The target is methylated-DNA--[protein]-cysteine S-methyltransferase.

Target sequence: MKKFREKVWALLTKIPAGKVTTYREIARKLGKPNSSRAVGNACNANPKAPRVPCHRVVKSSGEVGGYAMGVKNKIERLESEGIRIRHGKVVEFRGLIFRFK

Starting nanobody, numbered sequentially along its chain: QVQLVESGGGLVQAGGSLRLSCAASGSTSSINLMGWYRQAPGKQRELVAAIFRDGGTAYADSVKGRFTISRGNAKNTVYLQMNSLSVEDTAVYYCAALVYRRGSDADGGDFRVYWGQGTQVTVSS

Predicted complex (target, then binder):
């Protein structure tokens, strides 16, 4: 039986480059819709970043949000994947959301 | 505000052990996650180990089986027991604490990271 954080890390591997998802969407997919803070904890304890792409998880508002390695680093990783960030928000966020099945 | 003070670093021969401590003070009830990061000269800071509020842990692959993170009870102190040290473990080790905003079901991205000043670990061959 996988722990919650391991389930989070497994979902991170499914987010394609050039897309983002949200802490809330991961919580929803795991059947624990009130767990977005716990999702954030798991993302920030990701021992395999950036290969397991926790930088692709942003806030539901489209704001980039925090990153243990620094928000500047998170923005640089997203921009290297073709995602534009302006004023701390994903440009055209709604077209870039990846939702799990 | 949270303040973090690391201690326990030093010089050790390869194969040896060290135990790092990190004491948190200030608004410590708001800490959701504590961990250790390290930065070797010319390299990026990397996660070493983290401990969750529920006591669960995560480790970098390079330290699994050799390092153990643990938490002291009442003082929001975390420890990093480092065994079987090698030259590749030489780095400045930093304690970190993640603090989420209070009073709401905040998004998982609504946090700050607090860092200690760092403690040097040097492993000689």

All structures and changes in binding described here are predicted by computation, not measured.

Q: What is N32D, in the binder's CDR1, predicted to do to the strength of the complex?

A: Strengthen it. N32 only grazes target R37 and N41, whereas D32 forms a salt bridge with R37. Aspartate is about the size of asparagine, so the gain probably comes from placing a negative charge beside the arginine. This variant replaces the starting design as the reference, on which the next trial builds.

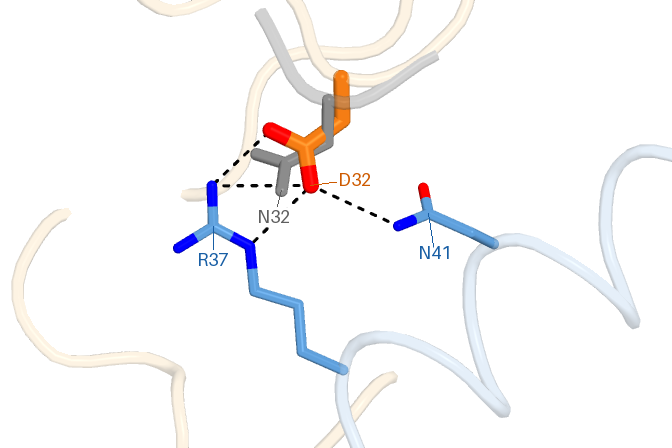
N32D beside target R37 and N41, with the old side chain in gray, the new one in orange and target residues in blue. These views use one predicted model apiece and draw its polar contacts as dashes; the discussion ignores those that don't recur across predictions.

Q: Compare the CDR3 variant A106D with the reference: which is predicted to bind more tightly?

A: Neither; they look equivalent. A106 makes little contact with target R24 and S36, while D106 hydrogen-bonds to both through its own backbone. Those bonds do not use the new carboxylate, which may be why it adds nothing. The change is not kept.

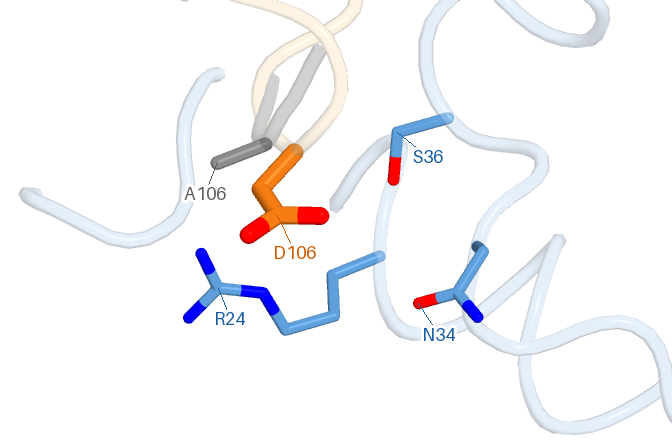
A106D with target R24, N34 and S36.

Q: Would D107H, in CDR3, likely compromise the binder's hold on the target?

A: Yes, a weaker hold is predicted. Both side chains rest against target K59, so the contacts alone do not explain the loss. Aspartate may be attracted to that lysine even without a salt bridge, an advantage the mostly neutral histidine would lack. D107 stays.

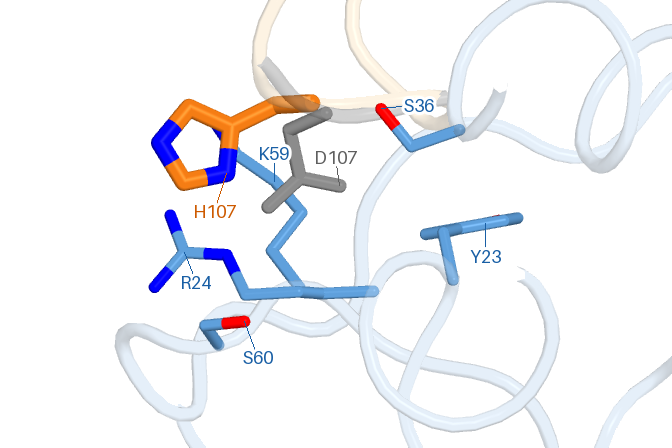
D107H among target Y23, R24, S36, K59 and S60.

Q: Does the CDR3 variant D110S hold on to the target more tightly?

A: Seemingly not; its predicted grip stays similar. D110 lies against target K59 and forms a salt bridge with it, while S110 offers a hydrogen bond instead. A neutral polar partner appears to serve about as well here. The reference keeps D110.

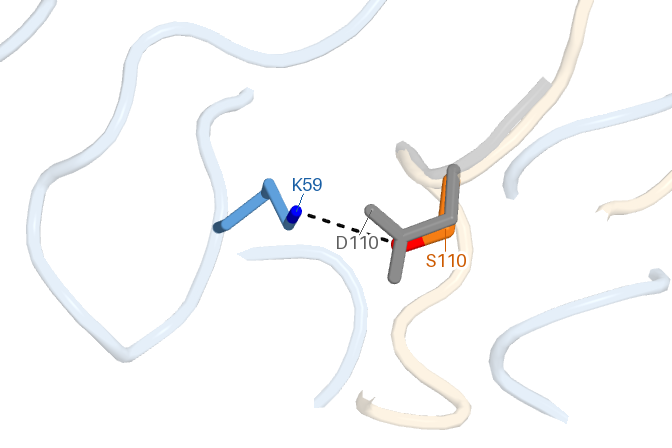
D110S next to target K59.

Q: What does L98I, in CDR3, do to the modelled strength of the complex?

A: It strengthens it. Both residues pack against target N44, and binder A50 gains contact with target A45. Isoleucine is similarly hydrophobic but branches nearer the backbone, which may let the surfaces settle together better. I98 joins D32 in the reference.

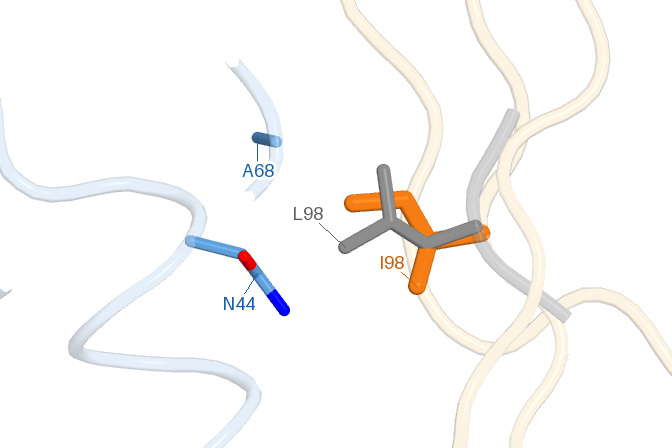
L98I with target N44 and A68.

Q: Which is expected to bind more tightly, the CDR3 variant G108W or the reference?

A: The reference, by a wide margin. G108 shares a backbone-to-backbone hydrogen bond with target S36. W108 loses it and presses against target Y23, S36, R37 and G40, while binder L33 shifts from target N44 and A45 to N41. The loop probably needs glycine's small size or backbone freedom, and the change is dropped.

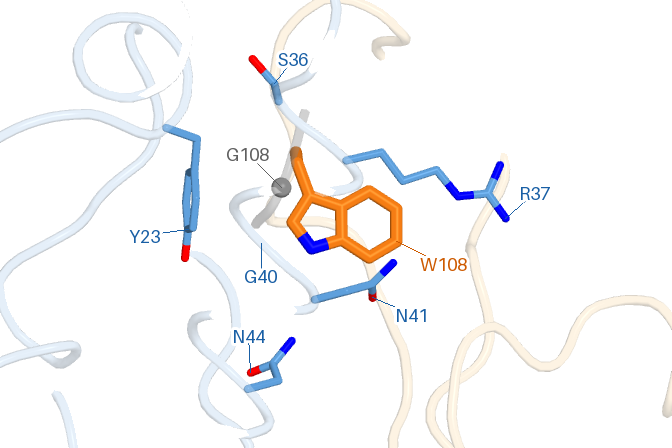
G108W among target Y23, S36, R37, G40, N41 and N44.

Q: Would Y59I, in CDR2, likely compromise the binder's hold?

A: Unlikely; the predicted hold stays the same. Tyrosine and isoleucine each just brush target P47, suggesting that this side chain contributes little. Elsewhere, target A45 gains contact with binder A58 and loses it with A50. Y59 is retained.

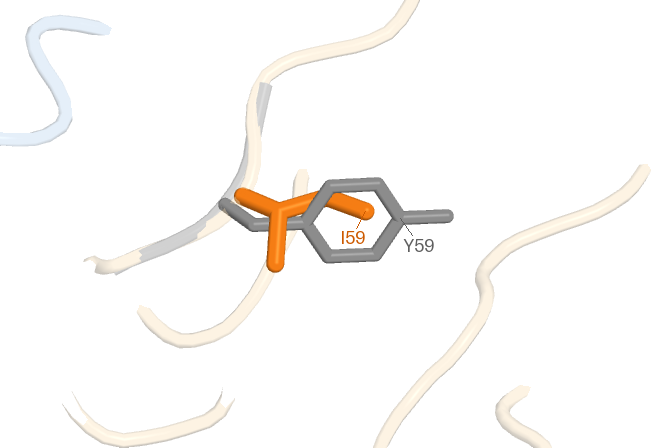
Y59I, with no target residue near enough to be drawn.

Q: Does the CDR3 variant D107T hold on to the target more tightly?

A: Seemingly not; its computed grip loosens. D107 packs against target K59, but T107 only skims K59 and S36, and binder Y100 loses its packing against target G40. Threonine, like histidine, removes the negative charge, which supports a role for that charge near the lysine. D107 stays.

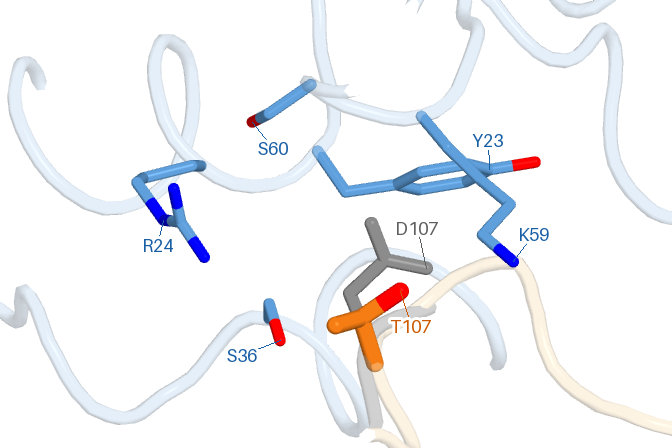
D107T among target Y23, R24, S36, K59 and S60.

Q: What is F52W, in CDR2, predicted to do to the strength of the complex?

A: Weaken it. F52 sits against target R5, N41, A42 and A45. W52 reaches target W9 and keeps the others except A42. The larger ring may fit less comfortably against these helical residues, despite its longer reach. The change is set aside.

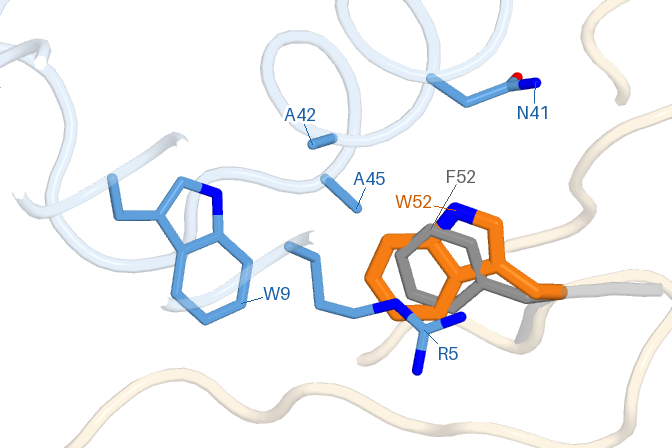
F52W with target R5, W9, N41, A42 and A45.

Q: Compare the CDR3 variant G108Q with the reference: which is predicted to bind more tightly?

A: The reference does, by far. Q108 leans on target S36 and R37 but gives up glycine's backbone hydrogen bond with S36. Glutamine is slimmer and more polar than tryptophan, so the trouble seems to go beyond aromatic bulk. G108 remains.

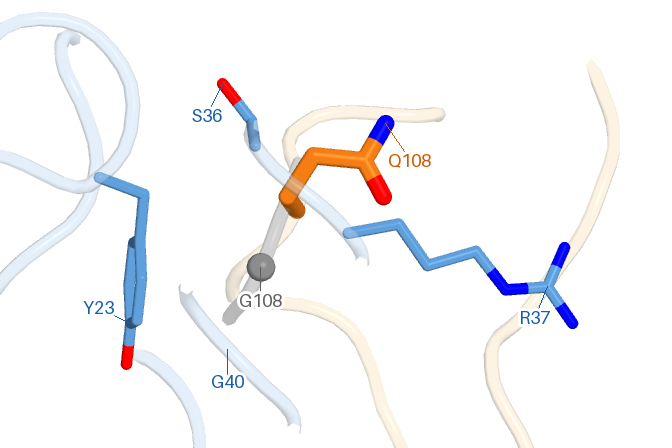
G108Q with target Y23, S36, R37 and G40.

Q: Would D32K, in CDR1, likely compromise the binder's hold?

A: Yes, the predicted hold is far weaker. In the model of this reference, D32 only lightly touches target R37 and N41, without the earlier salt bridge. K32 keeps just a faint contact with N41. So small a contact difference suggests an electrostatic cause, with lysine bringing positive charge near R37. D32 stays.

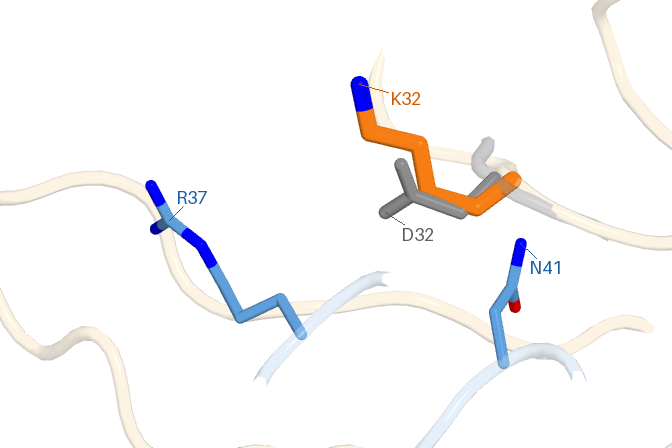
D32K beside target R37 and N41.

Q: Does the CDR3 variant Y100T hold on to the target more tightly?

A: Seemingly not; its modelled grip is much the same. Y100 lies across target R37, G40 and N41, hydrogen-bonding to N44 and to the backbones of G40 and N41. T100 still packs against R37, bonds to it through its own backbone and hydrogen-bonds to N41. That smaller footprint appears sufficient, but the reference keeps Y100.

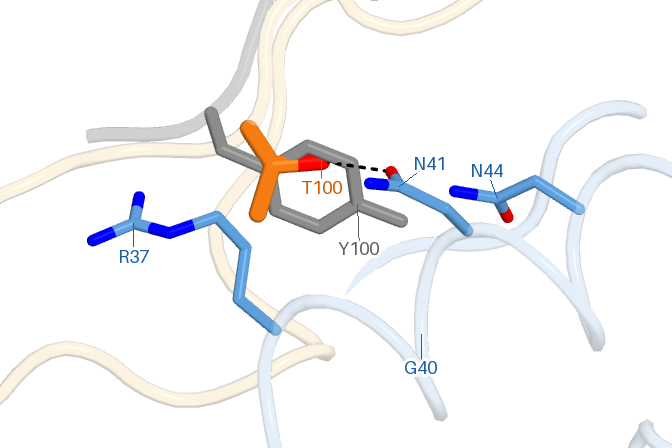
Y100T with target R37, G40, N41 and N44.

Q: What does G108E, in CDR3, do to the computed strength of the complex?

A: It weakens it. E108 gains a salt bridge with target R24 and hydrogen bonds with S60, but the backbone bond with target S36 is lost again. The new polar contacts may partly compensate, since the penalty is smaller than with tryptophan or glutamine. Glycine is retained.

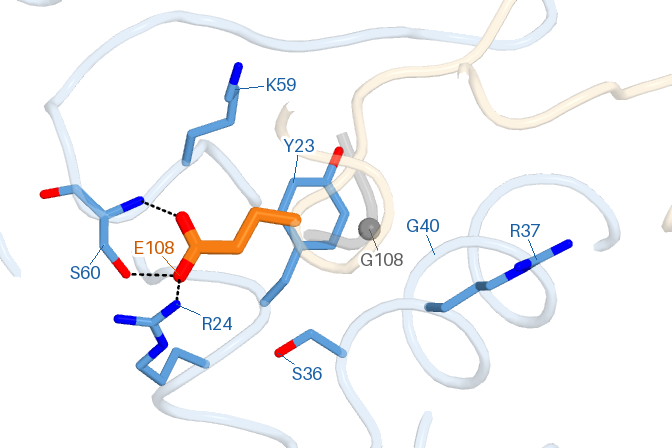
G108E among target Y23, R24, S36, R37, G40, K59 and S60.

Q: Which is expected to bind more tightly, the CDR3 variant F111Q or the reference?

A: The reference. F111 nestles against target N44, G66 and Y67. Q111 still touches G66 and hydrogen-bonds to its backbone and to N44, but loses the packing against N44 and Y67. Binder L33 also leaves target N44 and A45 for N41. Hydrogen bonds seem a poor exchange for the ring's broad nonpolar face, and F111 stays.

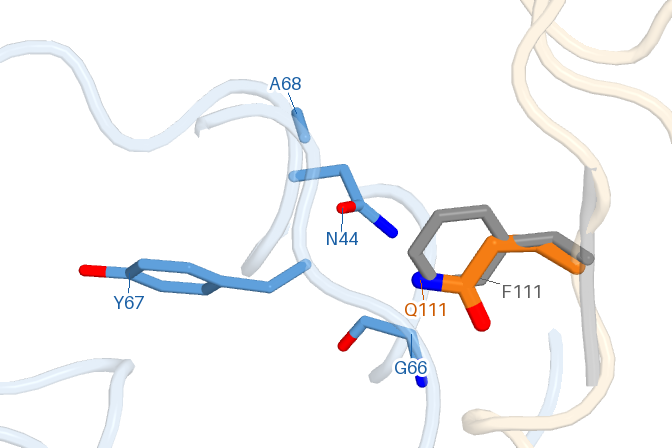
F111Q with target N44, G66, Y67 and A68.

Q: Would F52L, in CDR2, likely compromise the binder's hold?

A: Unlikely; the hold is predicted to tighten. Where F52 packs against target R5, N41, A42 and A45, L52 merely grazes N41 and A45. The backbone of binder T57 gains a hydrogen bond to target R5, while binder D54 loses its salt bridge to R5 and binder Y37 its bond to the backbone of target N44. These contacts do not clearly explain the gain, though the tryptophan result also suggests that less bulk suits this spot. L52 enters the reference alongside D32 and I98.

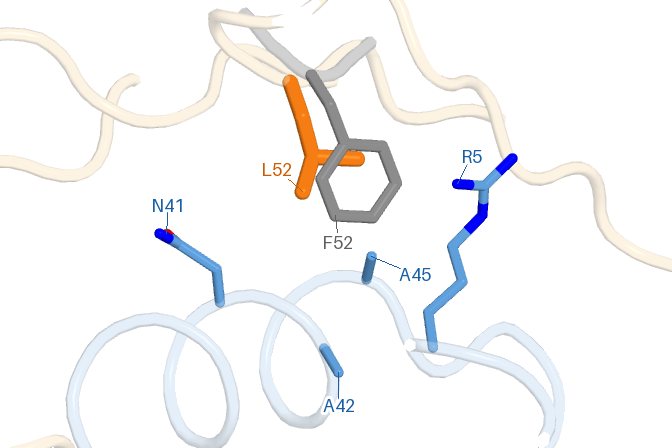
F52L with target R5, N41, A42 and A45.

Q: Does the CDR3 variant Y100R hold on to the target more tightly?

A: Seemingly not; its predicted grip stays similar. R100 gives up tyrosine's contacts with target G40 and N44 but packs against R37 and hydrogen-bonds to N41. Threonine does likewise, so engaging R37 and N41 may be what matters here. The change is not kept.

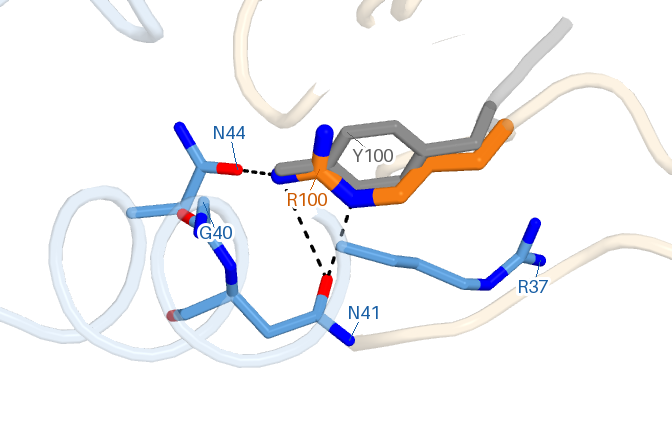
Y100R with target R37, G40, N41 and N44.

Q: What is T57Q, in CDR2, predicted to do to the strength of the complex?

A: Nothing notable. Both residues hydrogen-bond to target R5 through the binder's backbone, which probably explains why the side chain makes little difference. T57 remains.

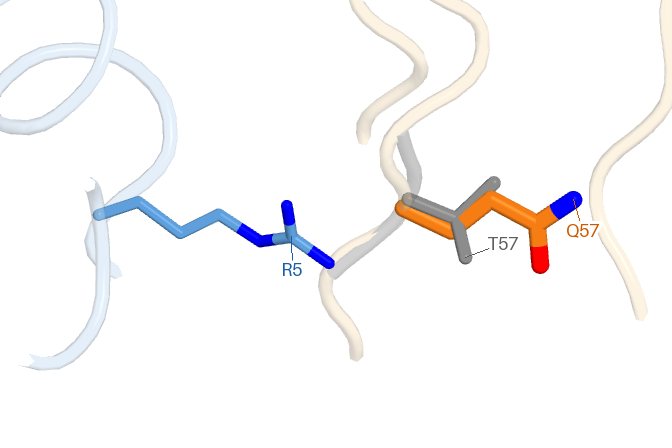
T57Q next to target R5.

Q: Compare the CDR1 variant D32N with the reference: which is predicted to bind more tightly?

A: The reference does. Here D32 forms a salt bridge with target R37 and a hydrogen bond with N41, whereas N32 scarcely reaches either. The backbone of binder R101 gains a bond to target R37, and the positive charge of binder R53 no longer sits close to that arginine, but this apparently does not make up the loss. D32 stays.

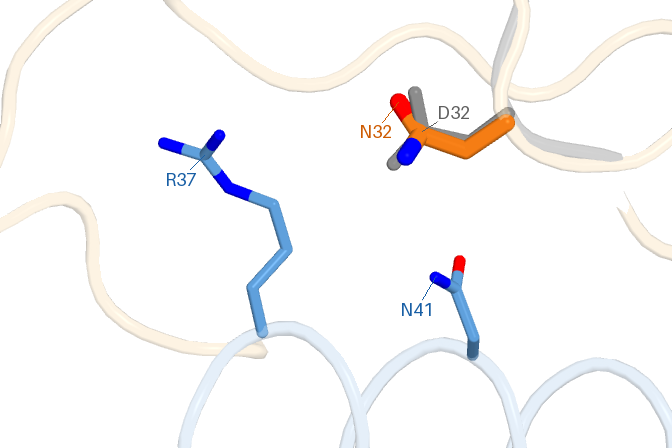
D32N beside target R37 and N41.

The best design overall carries N32D, F52L and L98I. It is predicted to bind far better than the starting nanobody, and its interface is modelled with confidence.

Final sequence: QVQLVESGGGLVQAGGSLRLSCAASGSTSSIDLMGWYRQAPGKQRELVAAILRDGGTAYADSVKGRFTISRGNAKNTVYLQMNSLSVEDTAVYYCAAIVYRRGSDADGGDFRVYWGQGTQVTVSS

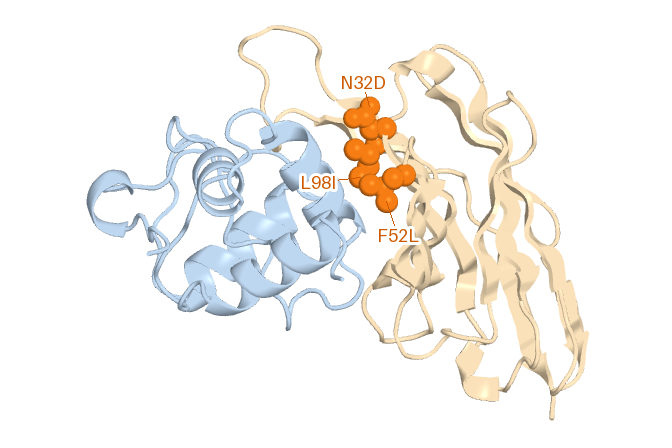
The final complex, with the target in pale blue, the binder in pale orange and the side chains that differ from the start as orange spheres.

Against this target, the predictions favor a negative charge at binder position 32, facing target R37, and aspartate at binder 107, beside target K59. They also favor particular hydrophobic shapes: isoleucine over leucine at 98 against target N44, leucine over an aromatic ring at 52, and phenylalanine over glutamine at 111 against target N44, G66 and Y67. Binder 108 does best as glycine, bonding through its backbone to target S36. Binder positions 57, 59, 100, 106 and 110 tolerate the changes tried, with no predicted gain.

The predictions argue most strongly against lysine at 32 and tryptophan or glutamine at 108. They also disfavor removing the charge at 32 or 107, enlarging 52, and giving up G108 or F111 for the sake of new polar contacts.